# Side-chain replacements in a minibinder against a Conexibacter Panacea domain protein

Target, an antitoxin SocA-like Panacea domain-containing protein from Conexibacter: MTLFKKREPDLGDLAAYVVESARGRSVTVNHGRLVLLLYLVDVERVRSRREPVTGVAWELGRRGPTAQGLDRTLRAHIAREKESTQWGRGTARESFRDGSRGDDWIVGTKLLVDGVVRTYAGLDLDELRAYVETQTGPMAEAVEGELLRLALARDDRRRPPGRS

Starting binder, 91 residues: MTEEEVKKIFEQIDLVFELLKQGKIVNEEELEKQLKKLAEKGLDDGLLDTILFAFRQNPAKSNPKGFSNYFKASDLEKEYLKLLKEEKKKK

Structure prediction before any mutation:
């Protein structure tokens, strides 16, 4: 067992920070948007020639990128947010279970998430899906039954424009 | 990074942004090359990621001289220091 190399962000912590960042911009993030934003965090990391951060084994799904167990994990965070809303305005900070208290986040990862949220979280969900499907290499070259090839995002700068 | 180190690296980022304003950097590949030189001097990888991301997301890649009008190094410095202070308060 390697004691110190497991200070990576937990997926739940990342998801919670995405929701927190969006809330800071007065954007409510539903399940569909959350999945796409997490995928885009990985894509933007790879676009900068770095490794993905979420640890998700992305695959082609009916509604875009997905993974085994992902819906279950993210629903837990969404459910807590709805329970908080039950208390009147029920603040989104209660939907950030341990994510904002996770202390292994590096400043740079949070900064990137803030940038991804600023850029993409306000888009219409259909527009966001279209962008993901046509402008990101892993989805644009997706093959049913195979994991998405995240490394293809490295070439997004040279990809012919799709419909934007 | 200490706050003093952050200030020094952002002075270097400003110099890179001046190259954009002067038309000496005209695409993402050239910008990446300059930012990688700063990585050797201590530029945080997340800052590199964020600057390249911002460059990809706005029309500055078709008009790179205007990039600094849409993405201010001073705003990035403020946000970076805010996050750094928040991380230092956590245990």
């Amino acid at each position: 067992m390697t004691l110190f190399k497991k200070r990576e962000p937990d997926l739940g912590d990342l998801a919670a920070y995405v929701v927190e960042s969006a809330r800071g911009r007065s954007v409510t993030v539903n399940h569909g948007r959350l999945v796409l934003l997490l995928y885009l965090v990985d894509v933007e990391r790879v676009r900068s020639r770095r490794e993905p951060v979420t640890g998700v084994a992305w695959e082609l799904g009916r509604r875009g990128p997905t993974a085994q167990g992902l819906d279950r994990t993210l629903r837990a965070h969404i459910a807590r947010e709805k329970e908080s809303t039950q208390w009147g305005r029920g603040t989104a900070r209660e939907s950030f279970r341990d994510g904002s208290r996770g202390d292994d986040w590096i400043v740079g990862t949070k900064l990137l998430v803030d940038g991804v949220v600023r850029t993409y979280a306000g888009l219409d969900l259909d527009e966001l899906r279209a962008y993901v499907e046509t402008q990101t290499g892993p989805m644009a070259e997706a093959v049913e039954g195979e994991l998405l090839r995240l490394a293809l995002a490295r070439d997004d700068r040279r990809r012919p424009p799709g419909r934007s | 990074m200490t706050e003093e180190e952050v200030k020094k690296i952002f002075e270097q980022i400003d110099l890179v942004f001046e190259l954009l304003k002067q038309g000496k950097i005209v695409n993402e590949e050239e910008l990446e090359k300059q930012l990688k030189k700063l990585a050797e001097k201590g530029l945080d990888d997340g800052l590199l990621d964020t600057i390249l991301f911002a460059f990809r997301q706005n029309p500055a890649k078709s008009n790179p001289k205007g990039f600094s009008n849409y993405f201010k190094a001073s705003d990035l410095e403020k946000e970076y220091l805010k996050l750094l202070k928040e991380e230092k308060k956590k245990k």

The site was largely helical. On the target, V107, L111, L112 and V116 offered a nonpolar surface, bordered by D104, K110, D114 and R118. Beside it lay E44, S48 and a basic patch that included R45, R47, R50 and R157. The starting binder met this site mainly through helices 3 and 5, with helix 2 reaching target R157.

All structures and binding outcomes here came from prediction, and none was measured. Each step modified the template, meaning the best design up to that point, and was compared with it.

## F53Q and F71M

Binder F53, in helix 3, packed against target E44, L112, G115, V116, T119 and Y120, while F71, in a loop, had no stable target contact. With F53Q and F71M, the binder was predicted to bind far more loosely, and the template was retained. No reliable pose emerged. A polar amide probably suited the largely nonpolar surroundings of position 53 poorly, although F71M may also have contributed.

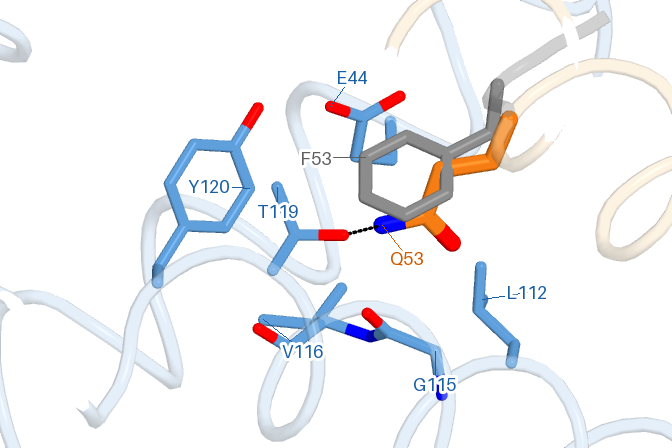
F53Q near target E44, L112, G115, V116, T119 and Y120, with the old side chain in gray, the new one in orange and target residues in blue. These views use one predicted model apiece and draw its polar contacts as dashes; a bond that most other predictions lack is treated as absent in the text.

## L76F

Binder L76, in helix 5, rested on target L111. L76F appeared highly detrimental to predicted binding and was discarded. The complex could not be modelled with confidence. Since phenylalanine is also hydrophobic, its bulk or rigid shape was the likelier problem.

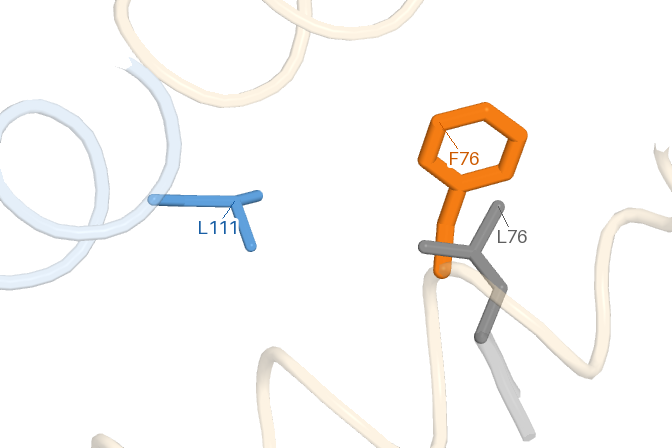
L76F beside target L111.

## A39K and P59N

Neither binder A39, in helix 2, nor P59, in helix 3, touched the target consistently. The modelled grip of the A39K/P59N variant was tighter than before, and it became the template. The new residues made no consistent contact either. Elsewhere, binder T50 gained a hydrogen bond to the backbone of target L112, and binder Q57 lost its packing on target T119. An indirect effect on the binder's helices was plausible, but the contacts did not explain the gain, and neither replacement could be credited alone.

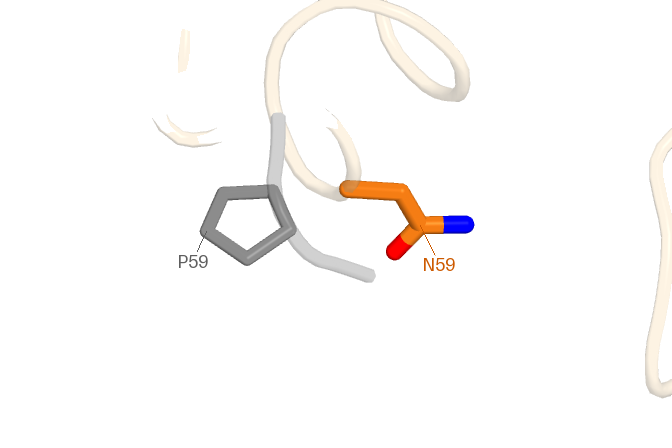
P59N, with the old binder laid onto the new pose and no target residue near enough to be drawn.

## L48F

Binder L48, in helix 3, had no lasting contact with the target. With L48F, the binder was predicted to bind more tightly, and the replacement was carried forward. F48 packed on target R50 and the pose shifted. Binder M1, L47 and D49 gained contacts with target D104, L111 and L112, respectively, while binder T50 and Q57 lost hydrogen bonds and F53 left target L112. An aromatic ring can lie favorably against arginine, which may explain the gain, though the shift could have shared in it.

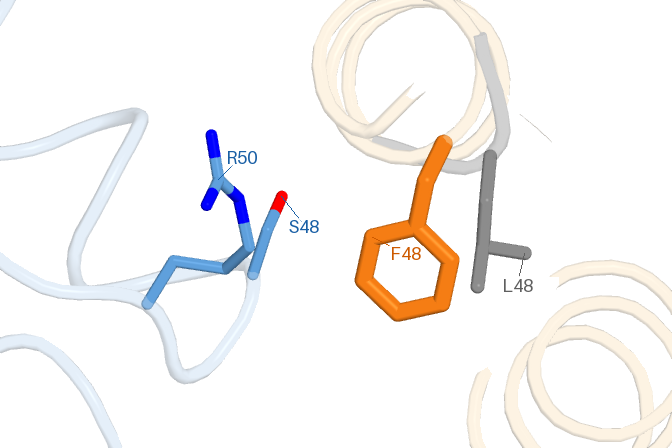
L48F beside target S48 and R50.

## L84E

Binder L84, in helix 5, packed on target V107. L84E appeared severely harmful to computed binding and was not kept. E84 still touched V107, but the pose moved. Among other changes, binder E87 left target I106 and binder Y70 reached target R118. A carboxylate against valine, near the acidic target residues D103 and D104, was probably unfavorable.

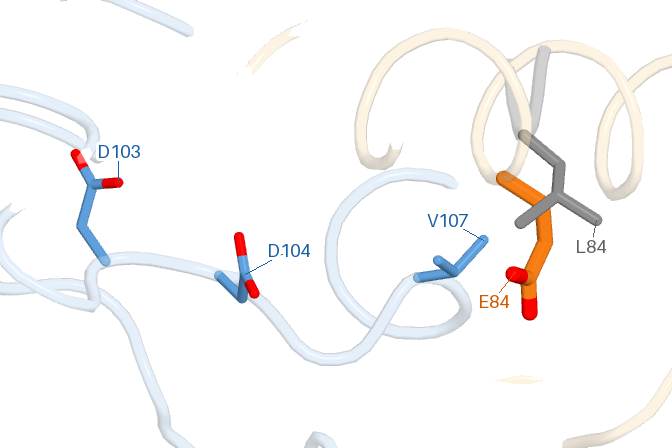
L84E with target D103, D104 and V107.

## D44K

Binder D44, in the loop before helix 3, lay against target D104. The D44K variant's predicted grip was much looser than before, so aspartate stayed. K44 also packed on D104, but formed no salt bridge. The pose shifted, and binder R56 lost hydrogen bonds to target S48 and the E44 backbone. Charge alone would have favored lysine. One possibility was that aspartate stabilized the start of helix 3, as it often does at a helix N-terminus.

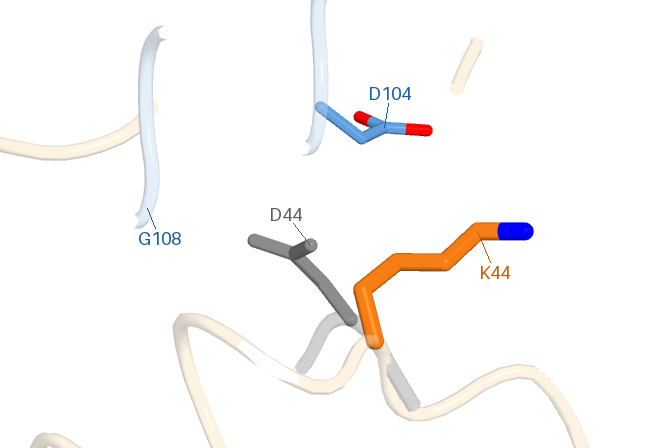
D44K with target D104 and G108.

## L83H

Binder L83, in helix 5, packed on target V107, K110 and L111. With L83H, the binder was expected to bind much more weakly, and the template stood. H83 formed a hydrogen bond to target D114 but kept only V107 of the earlier packing partners. Binder E79 also lost contact with target L111. The polar bond apparently did not compensate for the lost nonpolar packing.

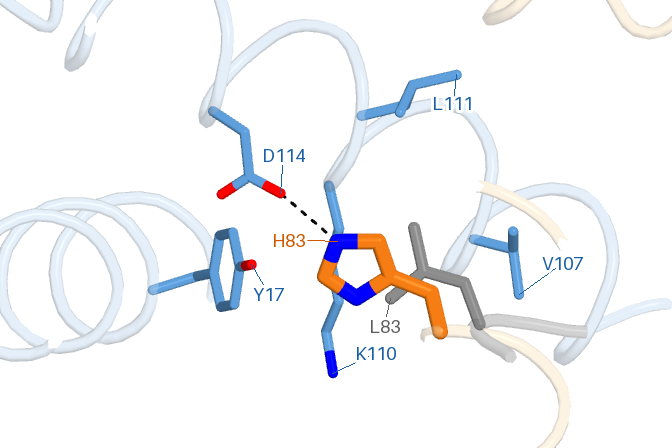
L83H among target Y17, V107, K110, L111 and D114.

## Y80F

Binder Y80, in helix 5, lay against target V107. Y80F appeared detrimental to modelled binding and was dropped. F80 kept that packing, while small gains and losses occurred elsewhere, including loss of the contact between binder E87 and target I106. The tyrosine hydroxyl had shown no hydrogen bond to the target, so the contacts left the decline unexplained.

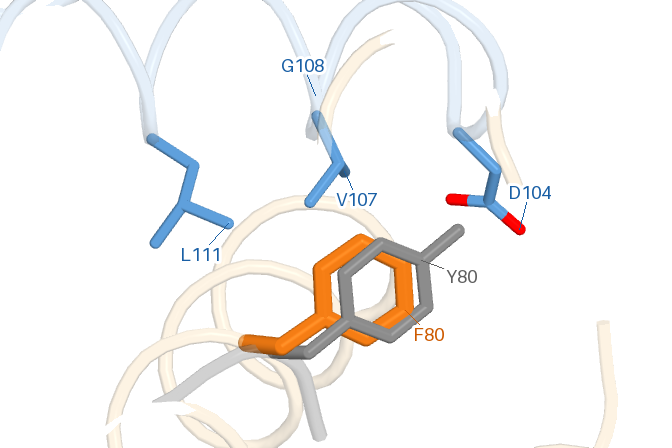
Y80F with target D104, V107, G108 and L111.

## T50F and Q57E

In binder helix 3, T50 packed on target L111 and Q57 on target T119. The computed grip of the T50F/Q57E variant was far looser than the template's, and neither replacement was kept. Both new residues retained those partners, while binder M1 lost its backbone hydrogen bond to target D104. The ring at position 50 may have crowded the interface, or the new charge may have been repelled by target E44. The two effects could not be separated.

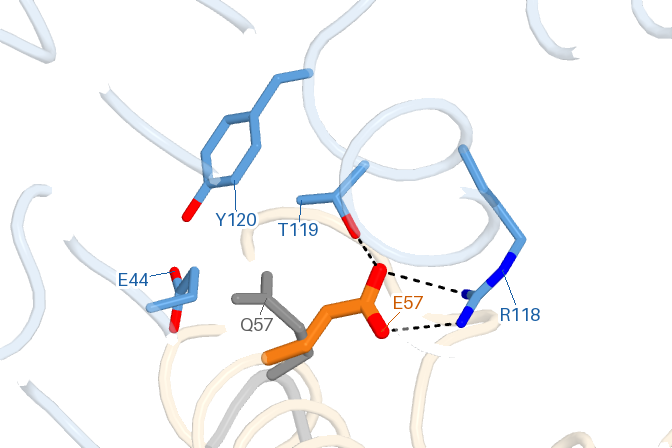
Q57E with target E44, R118, T119 and Y120.

## R56Q

Binder R56, in helix 3, formed a salt bridge with target E44, packed on R47, and hydrogen-bonded to S48 and the backbones of E44 and R47. With R56Q, predicted binding was far weaker, and arginine was retained. The variant had no dependable pose. Glutamine is shorter and neutral, and probably could not reproduce the network that the guanidinium group had supported.

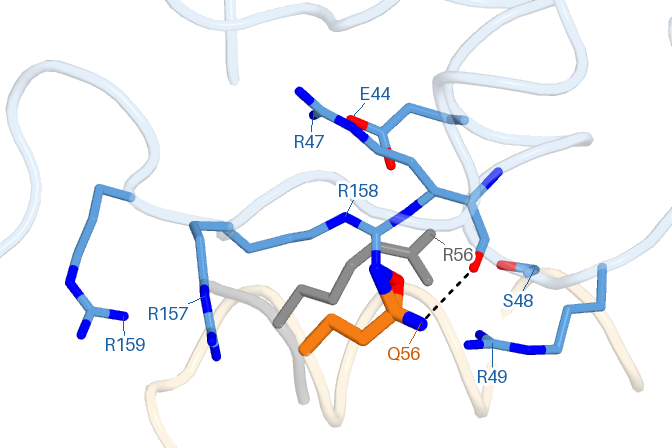
R56Q with target E44, R47, S48, R49, R157, R158 and R159.

## F53M and L83W

In the template, binder F53 contacted target E44, G115, V116, T119 and Y120, and binder L83 contacted target V107, K110 and L111. Together, F53M and L83W appeared strongly detrimental to predicted binding and were set aside. No convincing complex was obtained. Tryptophan may have been too large for its place, or methionine too flexible, but the loss could not be assigned to either.

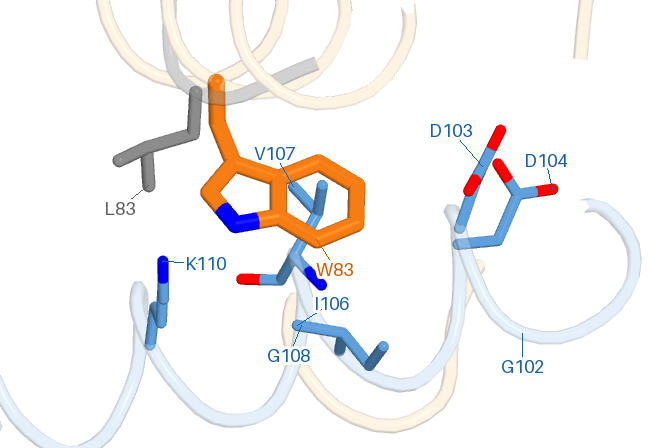
L83W, with the variant laid onto the earlier design's pose, near target D103, D104, I106, V107 and K110.

## E28Y

Binder E28, in helix 2, packed on target R157 and formed a salt bridge with it. The E28Y variant's modelled grip was much looser, leaving the template unchanged. Y28 still packed on R157 and hydrogen-bonded to the backbone of target R47, while binder E29 gained a salt bridge to R157. However, binder R56 lost its bond to the R47 backbone, and binder L52 left target S48. The ring probably disturbed these neighbors while also removing a useful negative charge.

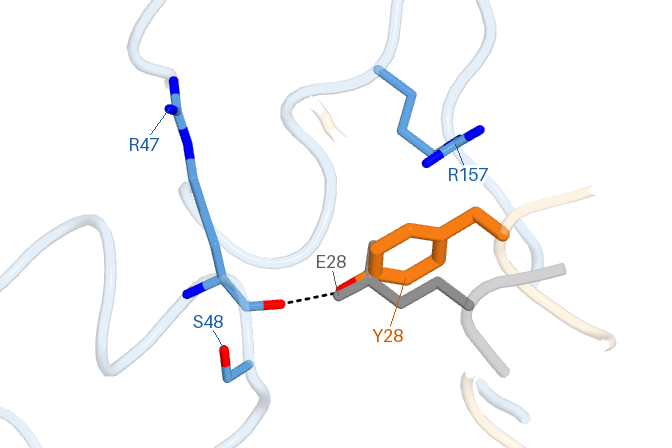
E28Y with target R47, S48 and R157.

## F53L

Binder F53 still packed on target E44, G115, V116, T119 and Y120. With F53L, the binder was predicted to bind more tightly, and this variant became the template. L53 kept E44, G115 and V116 but no longer reached T119 or Y120. Binder Q57 regained a hydrogen bond to target Y120, and binder D44 stopped packing on target D104. Leucine may have preserved the essential nonpolar contact while leaving room for Q57. The earlier glutamine and methionine variants each carried a second replacement, so they did not establish how selective this position was.

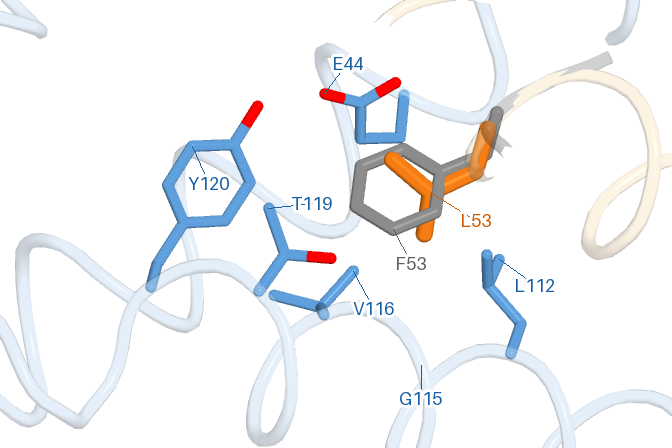
F53L with target E44, L112, G115, V116, T119 and Y120.

## L76F and L83V

Binder L76 and L83 both packed on target L111, and L83 also reached V107 and K110. The L76F/L83V pair appeared very unfavorable for computed binding and was not adopted. V83 kept the same partners, but F76 left L111 and only grazed target R118. Binder T50 also lost L111, while Y80 gained it. Because L76F alone had fared badly on an earlier template, it was the likelier cause, and the effect of valine remained uncertain.

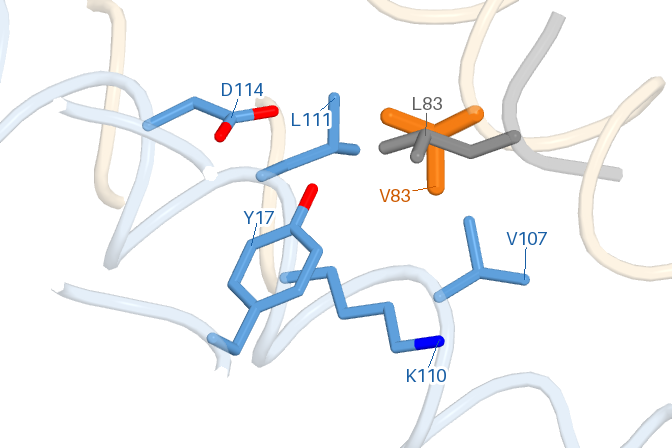
L83V among target Y17, V107, K110, L111 and D114.

## D49E

Binder D49, in helix 3, formed salt bridges with target R45 and R50 and packed on R50. The predicted grip of the D49E variant was looser than before, and aspartate was kept. E49 preserved both bridges and added packing on target S48 and L112. However, binder F48 left target R50, and binder R56 lost its bonds to the backbones of target E44 and R47. The extra methylene apparently maintained the charge pairing at the expense of the surrounding fit.

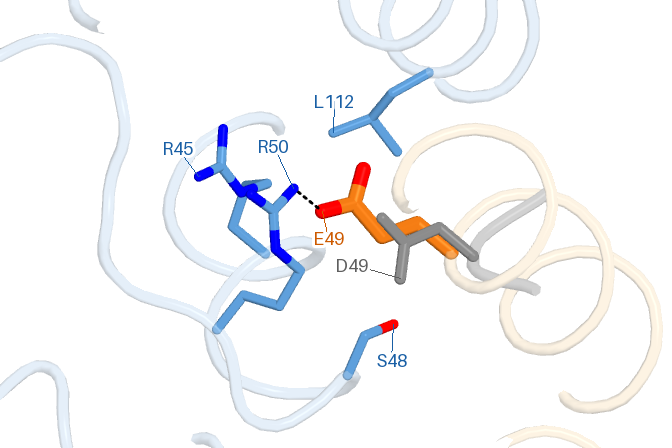
D49E with target R45, S48, R50 and L112.

## D45Q

Binder D45, early in helix 3, packed on target R50 and formed a salt bridge with it. With D45Q, the binder was expected to bind far more loosely, and the replacement was discarded. Q45 still packed on R50, with a hydrogen bond in place of the bridge. Binder F48 lost its packing on R50, and binder D49 lost its bridge to the same residue. The charge of D45 therefore seemed to help position this arginine for all three.

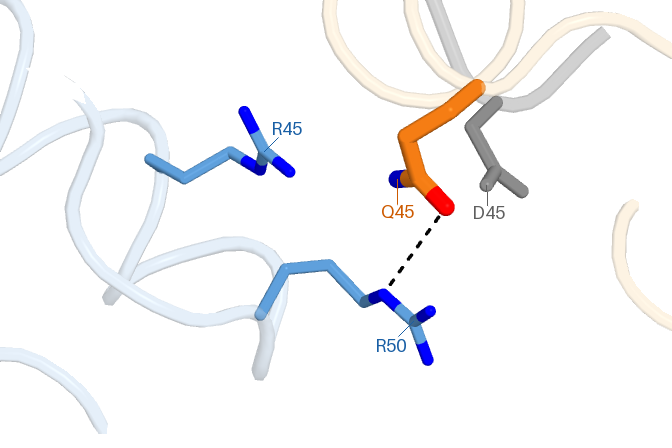
D45Q with target R45 and R50.

## G46S and E87I

Binder G46, in helix 3, lightly touched target G108 and L111. Binder E87, in helix 5, packed on target I106 and V107 and formed a salt bridge with K110. G46S with E87I appeared highly detrimental to modelled binding, so the template was retained. No trustworthy pose was found. Serine may have crowded a close approach between helices, and isoleucine could not form the salt bridge, so either replacement could have been responsible.

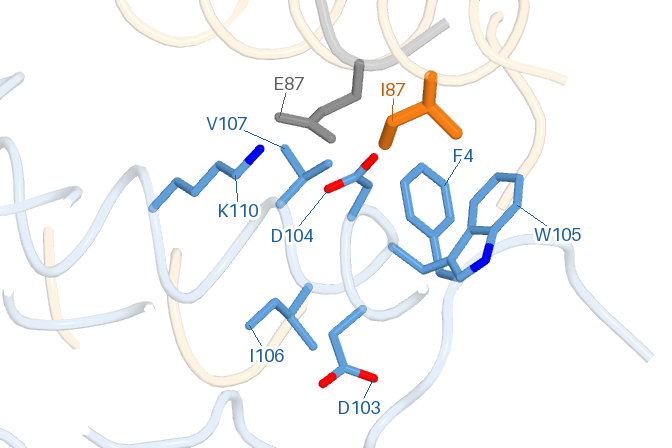
E87I with target D103, D104, W105, I106, V107 and K110.

## L83Y

Binder L83 remained against target V107, K110 and L111. The L83Y variant's computed grip was looser than the template's, and leucine was kept. Y83 retained those partners and hydrogen-bonded to target D114. Binder Y80 gained target L111, but T50 and L76 lost it, and binder E79 lost a salt bridge to target R118. As with histidine, a bond to D114 did not seem to offset the disturbed packing around L111.

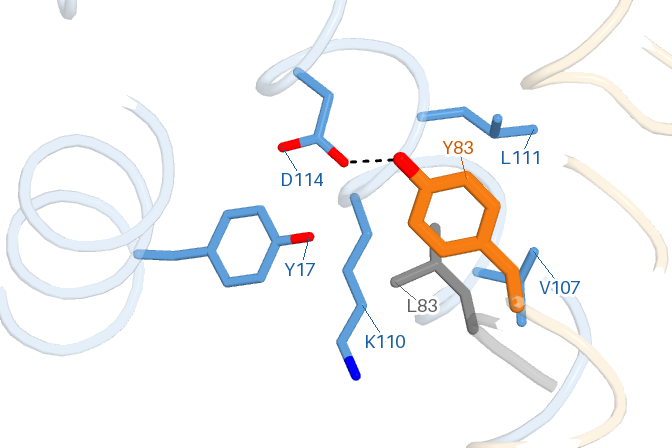
L83Y among target Y17, V107, K110, L111 and D114.

## The final design

The best design carried A39K, L48F, F53L and P59N. It was predicted to bind far better than the starting binder, and its interface was modelled with confidence.

Final sequence: MTEEEVKKIFEQIDLVFELLKQGKIVNEEELEKQLKKLKEKGLDDGLFDTILLAFRQNNAKSNPKGFSNYFKASDLEKEYLKLLKEEKKKK

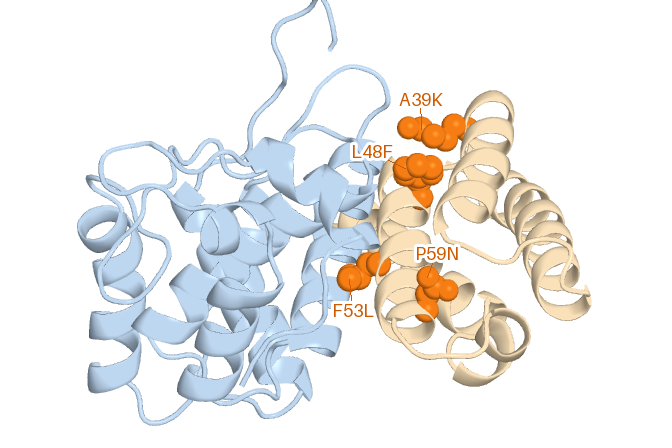
The whole final complex, with the target in pale blue, the binder in pale orange and the side chains that differ from the start as orange spheres.

## What the predictions favored at this site

The predictions favored compact nonpolar side chains against the target helix bearing V107, L111 and V116. Leucine was the preferred residue among those tried at binder positions 53, 76, 83 and 84, and tyrosine was preferred to phenylalanine at 80. At the edge of the interface, phenylalanine at binder position 48 suited target R50.

The charged part of the site favored specific pairings: binder R56 with target E44 and its neighbors, binder D45 with target R50, binder D49 with target R45 and R50, and binder E28 with target R157. Aspartate was also preferred to lysine at binder position 44, despite the nearby target D104. Support for binder G46, T50, Q57 and E87, and for the adopted K39 and N59, came only from paired replacements and was less certain.

The predictions argued against rings at binder positions 76 and 83, a negative charge at 84, neutral residues at 28, 45 and 56, and a longer acid at 49. New hydrogen bonds or packing contacts did not improve predicted binding when they came with disruption around target L111, target R50 or binder R56.